# Fitting an antibody to the active-site face of thioredoxin

The binder covers the active-site face of a thioredoxin from Diphyllobothriidae. This surface includes an exposed tryptophan, the start of a helix, and neighbouring loops that offer nonpolar side chains and backbone groups for hydrogen bonding.

Target sequence: MVVLKIASSEEFKEKIATGPSIVDFYATWCGPCKMLAPKLEKLAEDTKNVVFLKVDVDECEDLAQTYEVTAMPTIIGFKDGTYVNRVVGANEDQIKELLKKLTE

Starting antibody Fv: VH: EVQLVQSGAEVKKPGESLKISCRGSGYSFTSYYIGWVRQMPGKGLEWMGIIFPGNSSTRYSPSFQGQVTISADKSINTAYLQWSSLKASDTAMYYCARDHTGGDPRPGIYDYWGQGTLVTVSS VL: DIQMTQSPSSLSASVGDRVTITCRASQSIRTSLNWYQQKPGKTPKLLIYAASSLQSGVPSRFSGSGSGTDFTLTISSLQPEDFATYYCQQNVLLKPLSFGQGTKVEIK

Structure prediction before any mutation:
Amino acid sequence: MVVLKIASSEEFKEKIATGPSIVDFYATWCGPCKMLAPKLEKLAEDTKNVVFLKVDVDECEDLAQTYEVTAMPTIIGFKDGTYVNRVVGANEDQIKELLKKLTE
Amino acid sequence: EVQLVQSGAEVKKPGESLKISCRGSGYSFTSYYIGWVRQMPGKGLEWMGIIFPGNSSTRYSPSFQGQVTISADKSINTAYLQWSSLKASDTAMYYCARDHTGGDPRPGIYDYWGQGTLVTVSS
Amino acid sequence: DIQMTQSPSSLSASVGDRVTITCRASQSIRTSLNWYQQKPGKTPKLLIYAASSLQSGVPSRFSGSGSGTDFTLTISSLQPEDFATYYCQQNVLLKPLSFGQGTKVEIK
Repeated sequence: MVVLKIASSEEFKEKIATGPSIVDFYATWCGPCKMLAPKLEKLAEDTKNVVFLKVDVDECEDLAQTYEVTAMPTIIGFKDGTYVNRVVGANEDQIKELLKKLTE
Repeated sequence: EVQLVQSGAEVKKPGESLKISCRGSGYSFTSYYIGWVRQMPGKGLEWMGIIFPGNSSTRYSPSFQGQVTISADKSINTAYLQWSSLKASDTAMYYCARDHTGGDPRPGIYDYWGQGTLVTVSS
Repeated sequence: DIQMTQSPSSLSASVGDRVTITCRASQSIRTSLNWYQQKPGKTPKLLIYAASSLQSGVPSRFSGSGSGTDFTLTISSLQPEDFATYYCQQNVLLKPLSFGQGTKVEIK
């Protein structure tokens, strides 16, 4: 599995609609986001049955506003289109905890 | 203790290039954004941009995009501000500043500042 | 872009006075507002971050309040070392940072 880049709100809604998903809200100028990115790709390879997505907040400001992204990175978990929880910052341990919650 | 030490004052002519430096010590240099701030004589503070020295991720103010280059050399804990061709209007004090860890992971709270580098550009 | 407007541009006050400086944002910035002090010939110094959080080592006579678009820096009892220029600055995530034009506090 790979982390899929979302290009629009419509695509976002489709991708989170069924099953568990995890979304990385990032910016290309965000240093900690860049450090986190390869770790998320590794988790995507190692995790079955969770859709891994990423959203560039400068390209999709409407999504960043909708989910009140005020710090980066912000990682949000969904289950069947419903918000579950979020991790603010590049905290891999908390992201792994969120993944466990999504797969229960 | 946290310190940011900037390079010395510069006197230049229009058209010359310049690279000024900001050396950080007393903290993990690669883990904190460094911002650059201009203050023209008798004027207020203007944000120029930031760099994350750990991977050289940069963001520029729209007012300075394409006018300056922000870079870093993490092997010597140093950030840089650079002009390829100076103008008289570049005459100003230039500060570097470190981002506040209490505001992590969001940049833009500057808790430690360098002493400033005065750049004078005149014929 | 978010414009930050300070009031007043300057003021004169005596030692012991209560001083209030205001800052208005052109759109809501929630609590993403910081205050700096700059004495003549010196580097800026962070006083308040996140609208109301006092930076370590800053005297308790300094306080910040507000949210949304209207913010206030208060000095409860002005001291001789407080004569300086004060700047507000917003750090909203998706917008370029911007400073207010400054407020100069002078001795009367």

H: and L: mark the antibody's heavy and light chains, and residues without a prefix belong to the target. Numbering runs sequentially along each chain rather than following an antibody scheme. All structures here are predictions, and the binding outcomes are computed from them, not measured.

At the start, H:Tyr33, H:Phe52 and H:Asn55 meet the helix that begins at Gly31, while H:Ser57, H:Arg59 and H:Pro107 surround Trp29. H:Pro105 lies against Ala71, Val88 and Gly89. L:Leu93 covers the loop from Val69 to Met72, and L:Leu94 touches Val57. Each trial is compared with the parent, meaning the best design so far.

## Trial 1: H:D104E/L:S32L

Q: What happens when an acidic side chain in CDR-H3 is lengthened and a CDR-L1 serine becomes leucine?

A: Predicted binding is stronger, and both substitutions are carried forward. H:Asp104 has no steady target contact, whereas the longer H:Glu104 reaches Pro32. Nearby, H:Pro105 loses Val88. Neither residue at L:32 holds a contact, so the glutamate is the more visible explanation, but the trial does not separate the two.

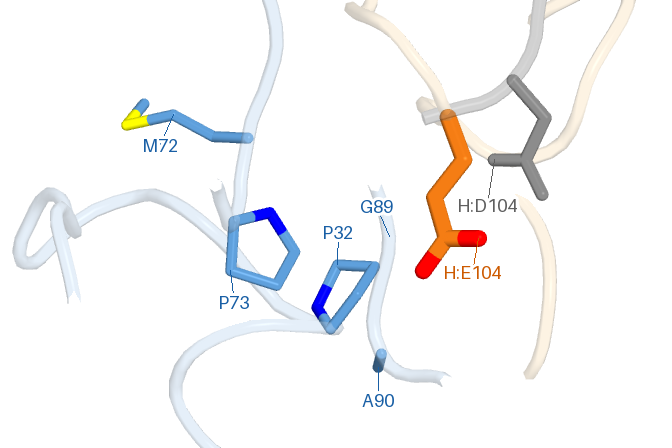
H:D104E near Pro32, Met72 and Gly89, with the old side chain gray, the new one orange and target residues blue. Only one of the repeated predictions is pictured each time, with dashes for its possible hydrogen bonds; the text goes by what most predictions agree on, which may be fewer bonds.

## Trial 2: H:F52N/L:R30Y

Q: How does the design fare with asparagine at H:52 and tyrosine at L:30?

A: Computed binding goes down sharply. In the parent, H:Phe52 of CDR-H2 rests on Gly31, Pro32 and Met35, and L:Arg30 lies against Thr70. The variant cannot be placed reliably, so its contacts are unknown. A small polar amide is probably a poor substitute for a ring on this nonpolar patch.

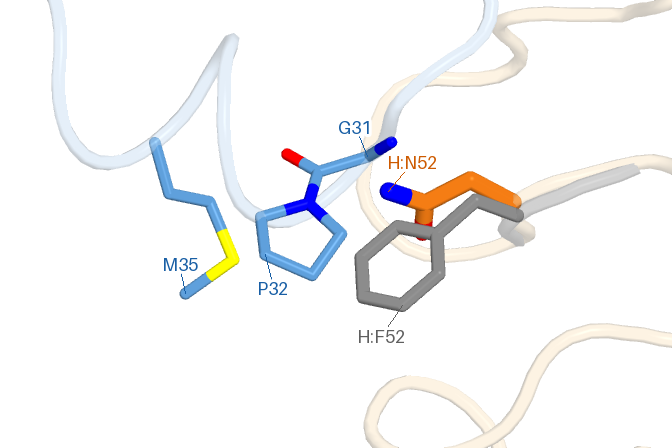
H:F52N laid onto the parent's pose, beside Gly31, Pro32 and Met35.

## Trial 3: H:Y33Q/H:N55G

Q: What follows from glutamine at H:33 in CDR-H1 and glycine at H:55 in CDR-H2?

A: The pair is predicted to impair binding severely. H:Tyr33 and H:Asn55 both hydrogen-bond to the Gly31 backbone, and the tyrosine also leans on Pro32. No dependable complex emerges, plausibly because glycine has no side chain to bond with and glutamine lacks the ring.

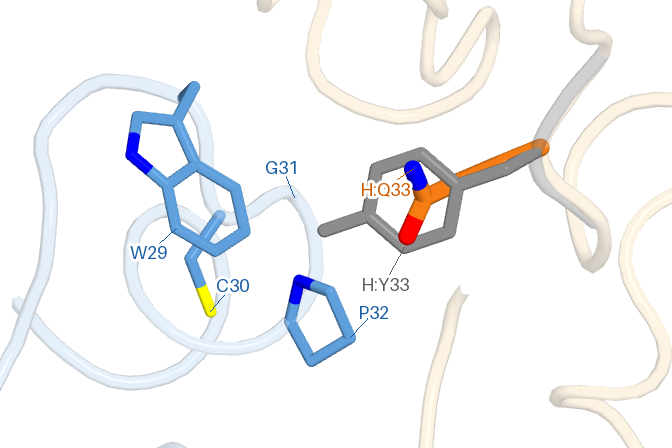
H:Y33Q overlaid on the parent's pose, with Trp29 through Pro32.

## Trial 4: H:F52Y/H:S57T

Q: What is the effect of adding a hydroxyl at H:52 and a methyl at H:57?

A: Predicted binding is weaker. H:Tyr52 covers the same residues as the phenylalanine. H:Thr57 keeps Trp29 and adds Gly31, but lacks the serine's hydrogen bond to Lys34. The cost could come from that lost bond or from a hydroxyl beside a nonpolar surface.

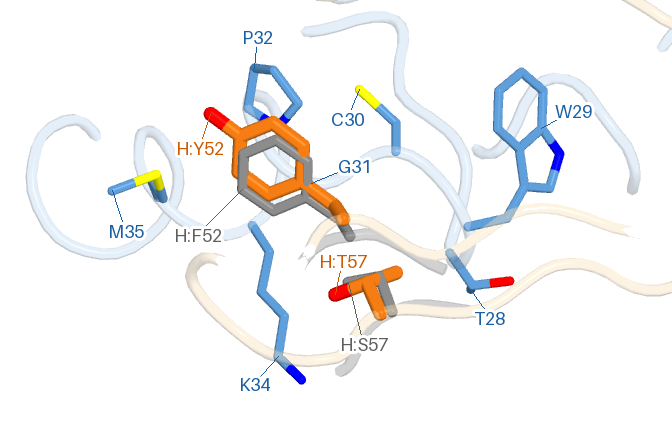
H:F52Y and H:S57T, with Trp29, Gly31, Pro32, Lys34 and Met35.

## Trial 5: H:Y33V/L:L93F

Q: How does valine at H:33 combine with phenylalanine at L:93 in CDR-L3?

A: Predicted binding is far weaker, and the variant's position is uncertain. Valine cannot make the hydrogen bond from H:Tyr33 to Gly31. The bulkier phenylalanine may also fit poorly where L:Leu93 lies along Val69 to Met72.

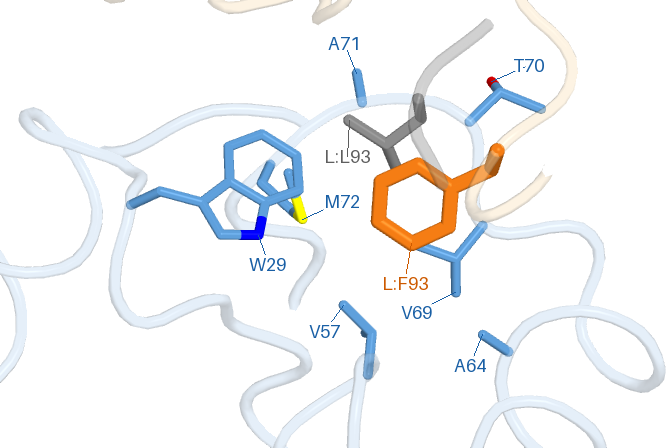
L:L93F, shown with Trp29, Val57 and the Val69 to Met72 loop.

## Trial 6: H:P105M/H:P107M

Q: What if two CDR-H3 prolines become methionines?

A: Computed binding goes down. H:Pro105 touches Ala71 and shares a backbone-to-backbone hydrogen bond with Met72, while H:Met105 only grazes that region. H:Met107 still meets Trp29. Elsewhere, H:Asn55 loses Lys34, H:Glu104 loses Pro32, and H:Arg106 gives up its hydrogen bond to the Thr70 backbone. Proline restricts backbone motion, so these scattered losses suggest that the prolines help set the loop's shape.

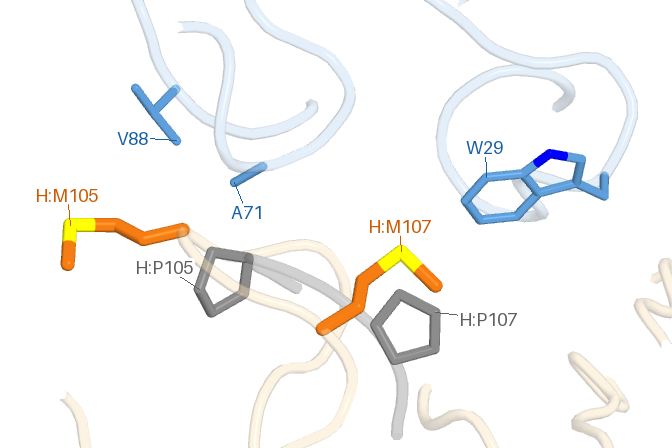
H:P105M and H:P107M, with Trp29, Ala71 and Val88.

## Trial 7: H:I50F/H:S57E

Q: What do phenylalanine at H:50 and glutamate at H:57 do in CDR-H2?

A: They are predicted to impair binding greatly. In the parent, H:Ile50 only brushes Trp29, while H:Ser57 sits against it and bonds to Lys34. Both replacements are larger and may crowd the tryptophan, though there is no trustworthy model of the complex to confirm this.

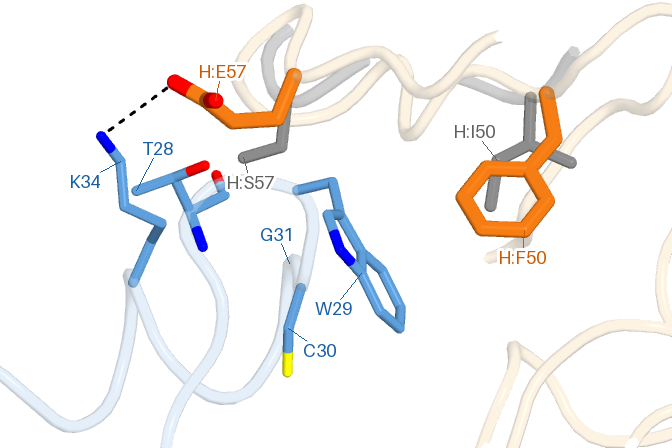
H:I50F and H:S57E, with Thr28, Trp29 and Lys34.

## Trial 8: H:E104S/H:P107L

Q: How does the interface respond to serine at H:104 and leucine at H:107?

A: The result is weaker predicted binding. The short serine loses the glutamate's contact with Pro32, while leucine keeps the proline's contact with Trp29. H:Pro105 regains Val88, but H:Asn55 parts from Lys34 and H:Arg106 loses its bond to Thr70. Those last losses also occur in trial 6, hinting that H:Pro107 supports the surrounding geometry.

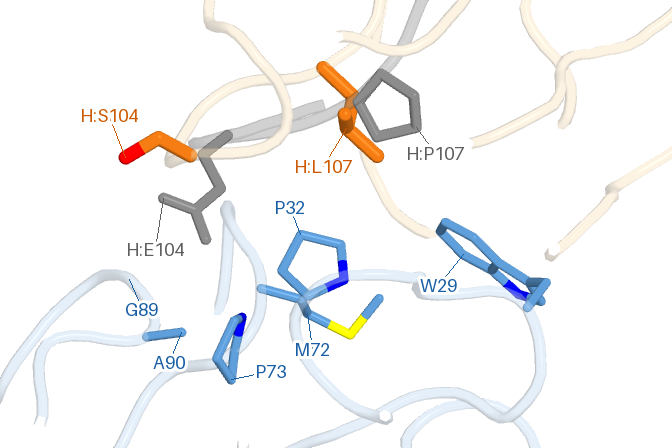
H:E104S and H:P107L, with Trp29, Pro32 and Met72.

## Trial 9: H:Y33P/H:R59Q

Q: What comes of placing proline at H:33 and glutamine at H:59?

A: Computed binding drops steeply, leaving no reliable arrangement to inspect. Proline cannot reproduce the tyrosine's bond to Gly31 and may distort CDR-H1. Glutamine probably offers Trp29 less surface than the long H:Arg59 side chain does.

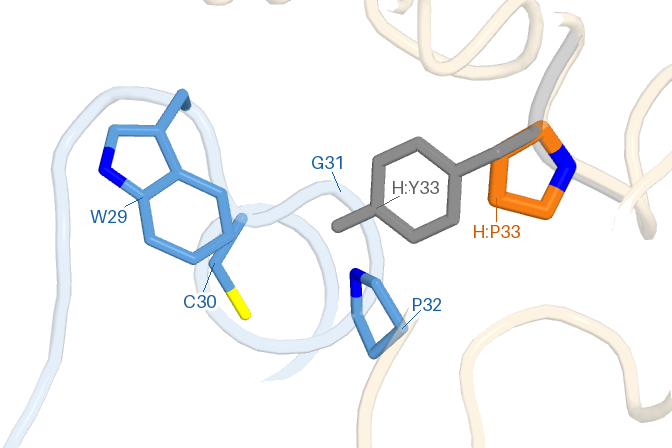
H:Y33P placed on the parent's pose, near Gly31 and Pro32.

## Trial 10: H:S57K/H:G102Y

Q: What happens when two small residues give way to lysine and tyrosine?

A: Predicted binding is much weaker. H:Ser57 touches Trp29 and bonds to Lys34, and H:Gly102 just skims Pro32. The new contacts cannot be established, but lysine would bring a positive charge near Lys34, and tyrosine may lack room at H:102.

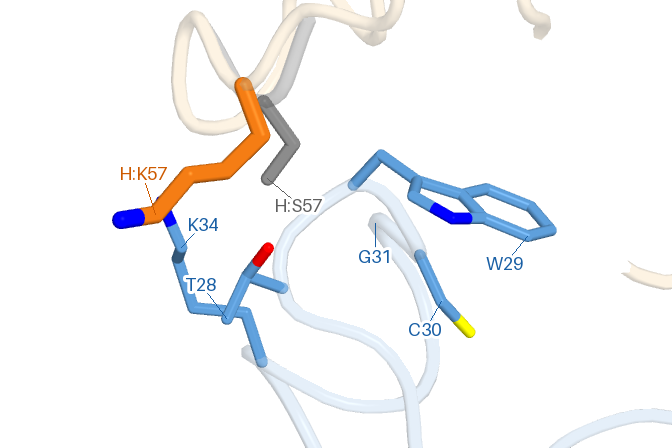
H:S57K superimposed on the parent's pose, with Trp29 and Lys34.

## Trial 11: H:F52I/H:R106Y

Q: How do isoleucine at H:52 and tyrosine at H:106 compare with the parent?

A: Computed binding falls a long way, and the placement is unresolved. Isoleucine is nonpolar but lacks the flat face that H:Phe52 lays over Gly31, Pro32 and Met35, so shape may matter here. Replacing H:Arg106 also puts its hydrogen bond to the Thr70 backbone at risk.

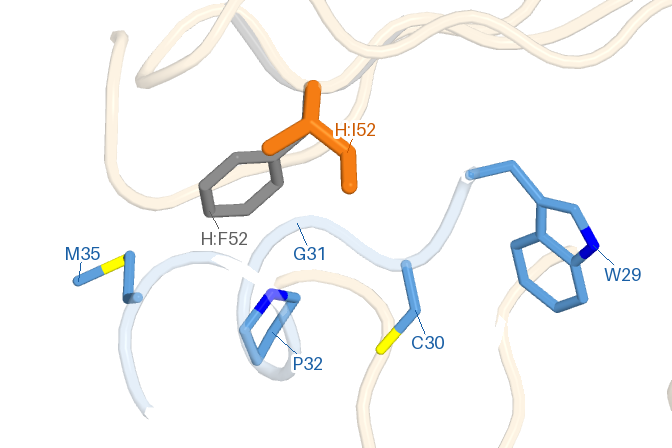
H:F52I laid onto the parent's pose, facing Gly31, Pro32 and Met35.

## Trial 12: H:F52W/L:V92G

Q: What follows from tryptophan at H:52 and glycine at L:92?

A: The pair is predicted to improve binding, and the variant becomes the parent. H:Trp52 covers the same helix residues as phenylalanine, with a broader ring. L:Val92 has no steady contact, and L:Gly92 only grazes Thr70.

The neighbours also rearrange. H:Pro105 gains Val88, H:Arg106 gains Ala71 and L:Leu94 gains Val69, while L:Leu93 leaves Val69, Thr70 and Ala71. Fuller coverage of the helix, a more flexible CDR-L3, or both could account for the gain.

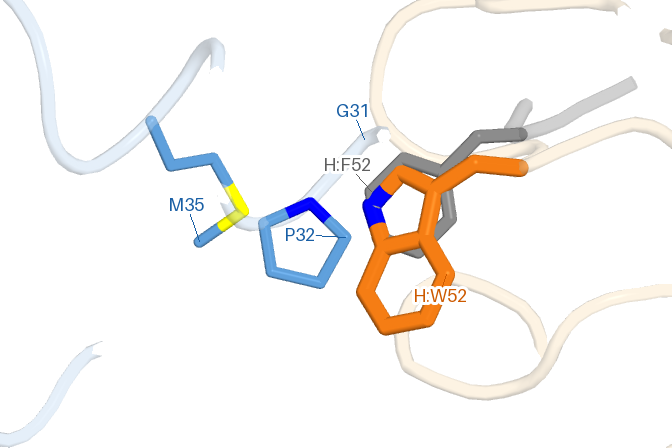
H:F52W beside Gly31, Pro32 and Met35.

## Trial 13: H:G102A/H:E104D

Q: What is the effect of alanine at H:102 with a return to aspartate at H:104?

A: Computed binding goes up, and both substitutions join the parent. By this stage H:Glu104 has no steady contact, and its replacement only brushes Met72. Neither glycine nor alanine at H:102 holds a contact, and H:Arg106 loses its hydrogen bonding to Thr70. The contacts do not explain this improvement.

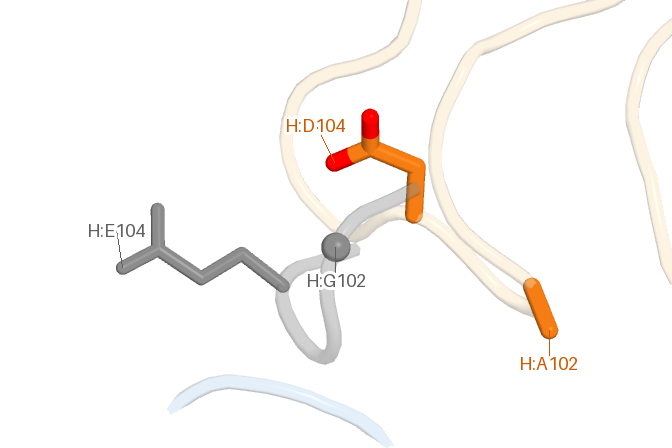
H:G102A and H:E104D, with the old binder laid onto the new pose and no target residue close enough to draw.

## Trial 14: H:R59G/L:L94H

Q: How does the design fare with glycine at H:59 and histidine at L:94?

A: Predicted binding is far weaker, with no clear placement on the target. Glycine removes the side chain that H:Arg59 rests on Trp29. In the parent, L:Leu94 spans Val57 and Val69 to Met72, a largely nonpolar patch that probably suits histidine less well.

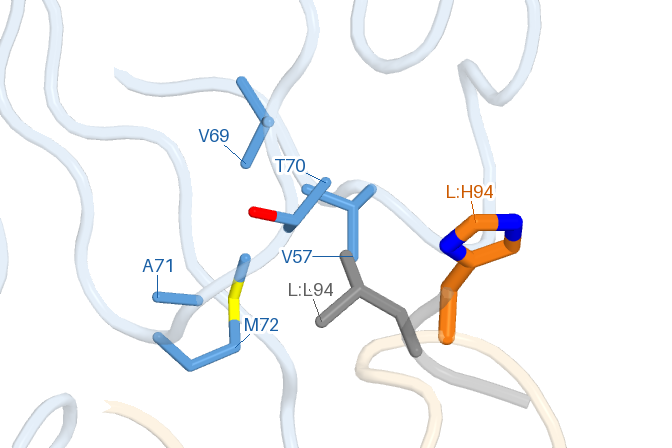
L:L94H overlaid on the parent's pose, with Val57 and Val69 to Met72.

## Trial 15: H:W52V/H:D104V

Q: What if H:52 and H:104 both become valine?

A: A large fall in computed binding follows, and the new contacts are uncertain. H:Asp104 makes only glancing contact with Met72, whereas H:Trp52 covers Gly31, Pro32 and Met35. Losing the ring is the likelier cause, in line with trials 2 and 11.

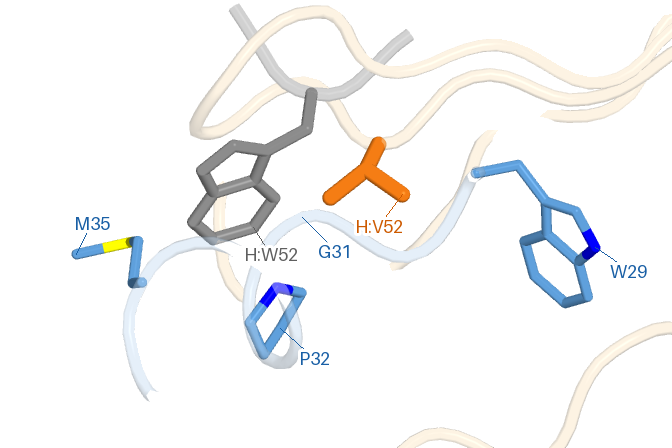
H:W52V, shown with Trp29, Gly31, Pro32 and Met35.

## Trial 16: H:Y33H/H:S57R

Q: What do histidine at H:33 and arginine at H:57 bring?

A: Together they are predicted to impair binding heavily, and no convincing complex forms. Histidine keeps a ring but may be too short to bond to Gly31 as tyrosine does. Arginine adds bulk and positive charge where H:Ser57 meets Trp29, near Lys34.

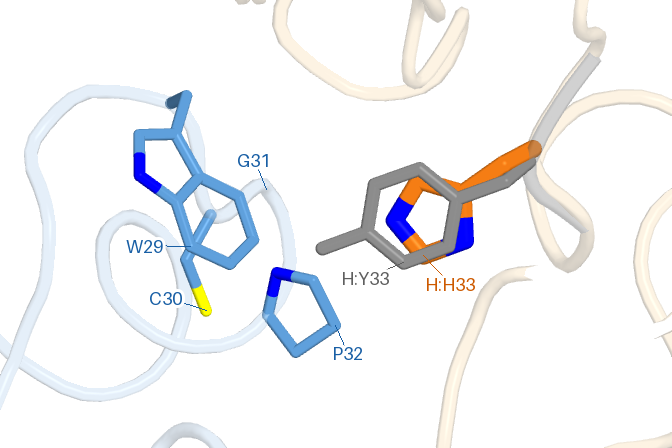
H:Y33H placed on the parent's pose, alongside Trp29 through Pro32.

## Trial 17: L:R30H/L:L94E

Q: How does histidine at L:30 combine with glutamate at L:94?

A: Computed binding goes down markedly. In the parent, L:Arg30 both touches and hydrogen-bonds to Thr70, and L:Leu94 covers the patch around Val57 and Met72. The variant has no reliable placement, but burying a charge there would probably be costly, and histidine may not reach Thr70.

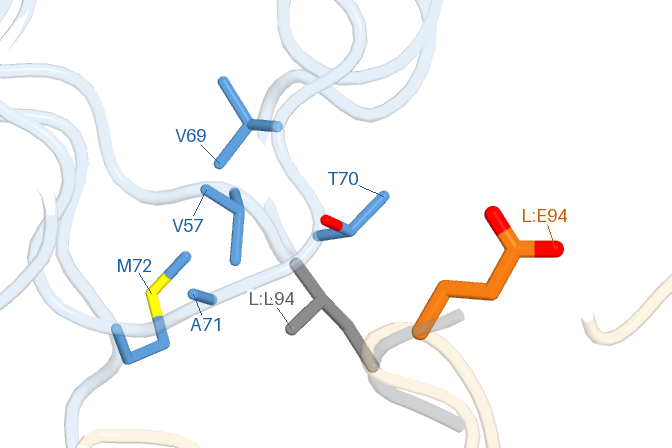
L:L94E superimposed on the parent's pose, with Val57 and Val69 to Met72.

## Trial 18: H:Y33L/H:S57I

Q: What happens with aliphatic side chains at both H:33 and H:57?

A: Predicted binding is much weaker, and the geometry is again in doubt. Leucine might touch Pro32, but it cannot supply the tyrosine's hydrogen bond to Gly31. Branched isoleucine may be too bulky for the serine's place against Trp29.

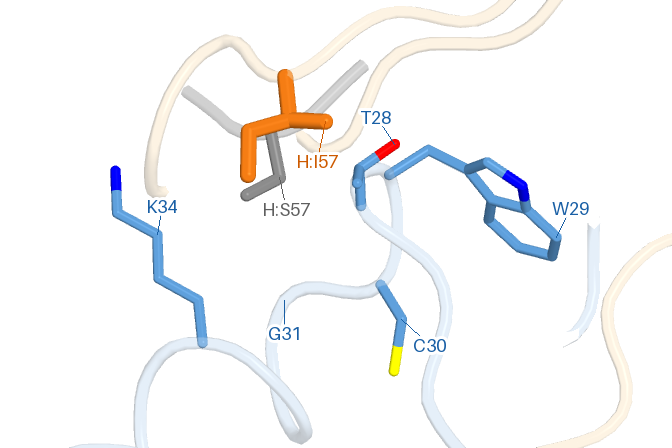
H:S57I, shown with Thr28, Trp29, Gly31 and Lys34.

## The resulting design

The best design comes from trial 13 and carries H:F52W/H:G102A/L:S32L/L:V92G, with H:104 back at its original aspartate. Its predicted binding is far stronger than that of the starting antibody, and its interface is modelled with confidence.

Final sequence: VH: EVQLVQSGAEVKKPGESLKISCRGSGYSFTSYYIGWVRQMPGKGLEWMGIIWPGNSSTRYSPSFQGQVTISADKSINTAYLQWSSLKASDTAMYYCARDHTAGDPRPGIYDYWGQGTLVTVSS VL: DIQMTQSPSSLSASVGDRVTITCRASQSIRTLLNWYQQKPGKTPKLLIYAASSLQSGVPSRFSGSGSGTDFTLTISSLQPEDFATYYCQQNGLLKPLSFGQGTKVEIK

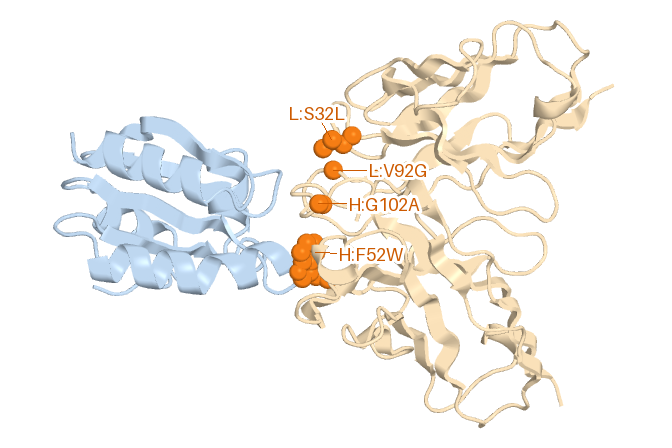
The final complex, with the target pale blue, the binder pale orange and side chains that differ from the start as orange spheres.

## What this target wants from a binder

Because every trial pairs two substitutions, preferences at single positions are inferences.

At the helix, the predictions favor a broad aromatic face at H:52 over Gly31, Pro32 and Met35, with tryptophan in the best design. They also favor keeping H:Tyr33 and H:Asn55, which hydrogen-bond to the Gly31 backbone. Around Trp29, they favor a small serine at H:57 and a long arginine at H:59.

Along the Val69 to Met72 loop, the favored arrangement mixes nonpolar contact with hydrogen bonds. L:Leu94 covers the loop and Val57, L:Arg30 bonds to Thr70, and H:Arg106 rests on Ala71. H:Pro105 pairs its backbone with that of Met72 and touches Val88, probably helped by the stiffness of H:Pro107.

The predictions argue against nonaromatic residues at H:52, replacing H:Tyr33, bulk or charge at H:57, polar side chains at L:94, and removing the CDR-H3 prolines. They favor preserving this core while exploring a larger ring over the helix and substitutions at the edges of the interface.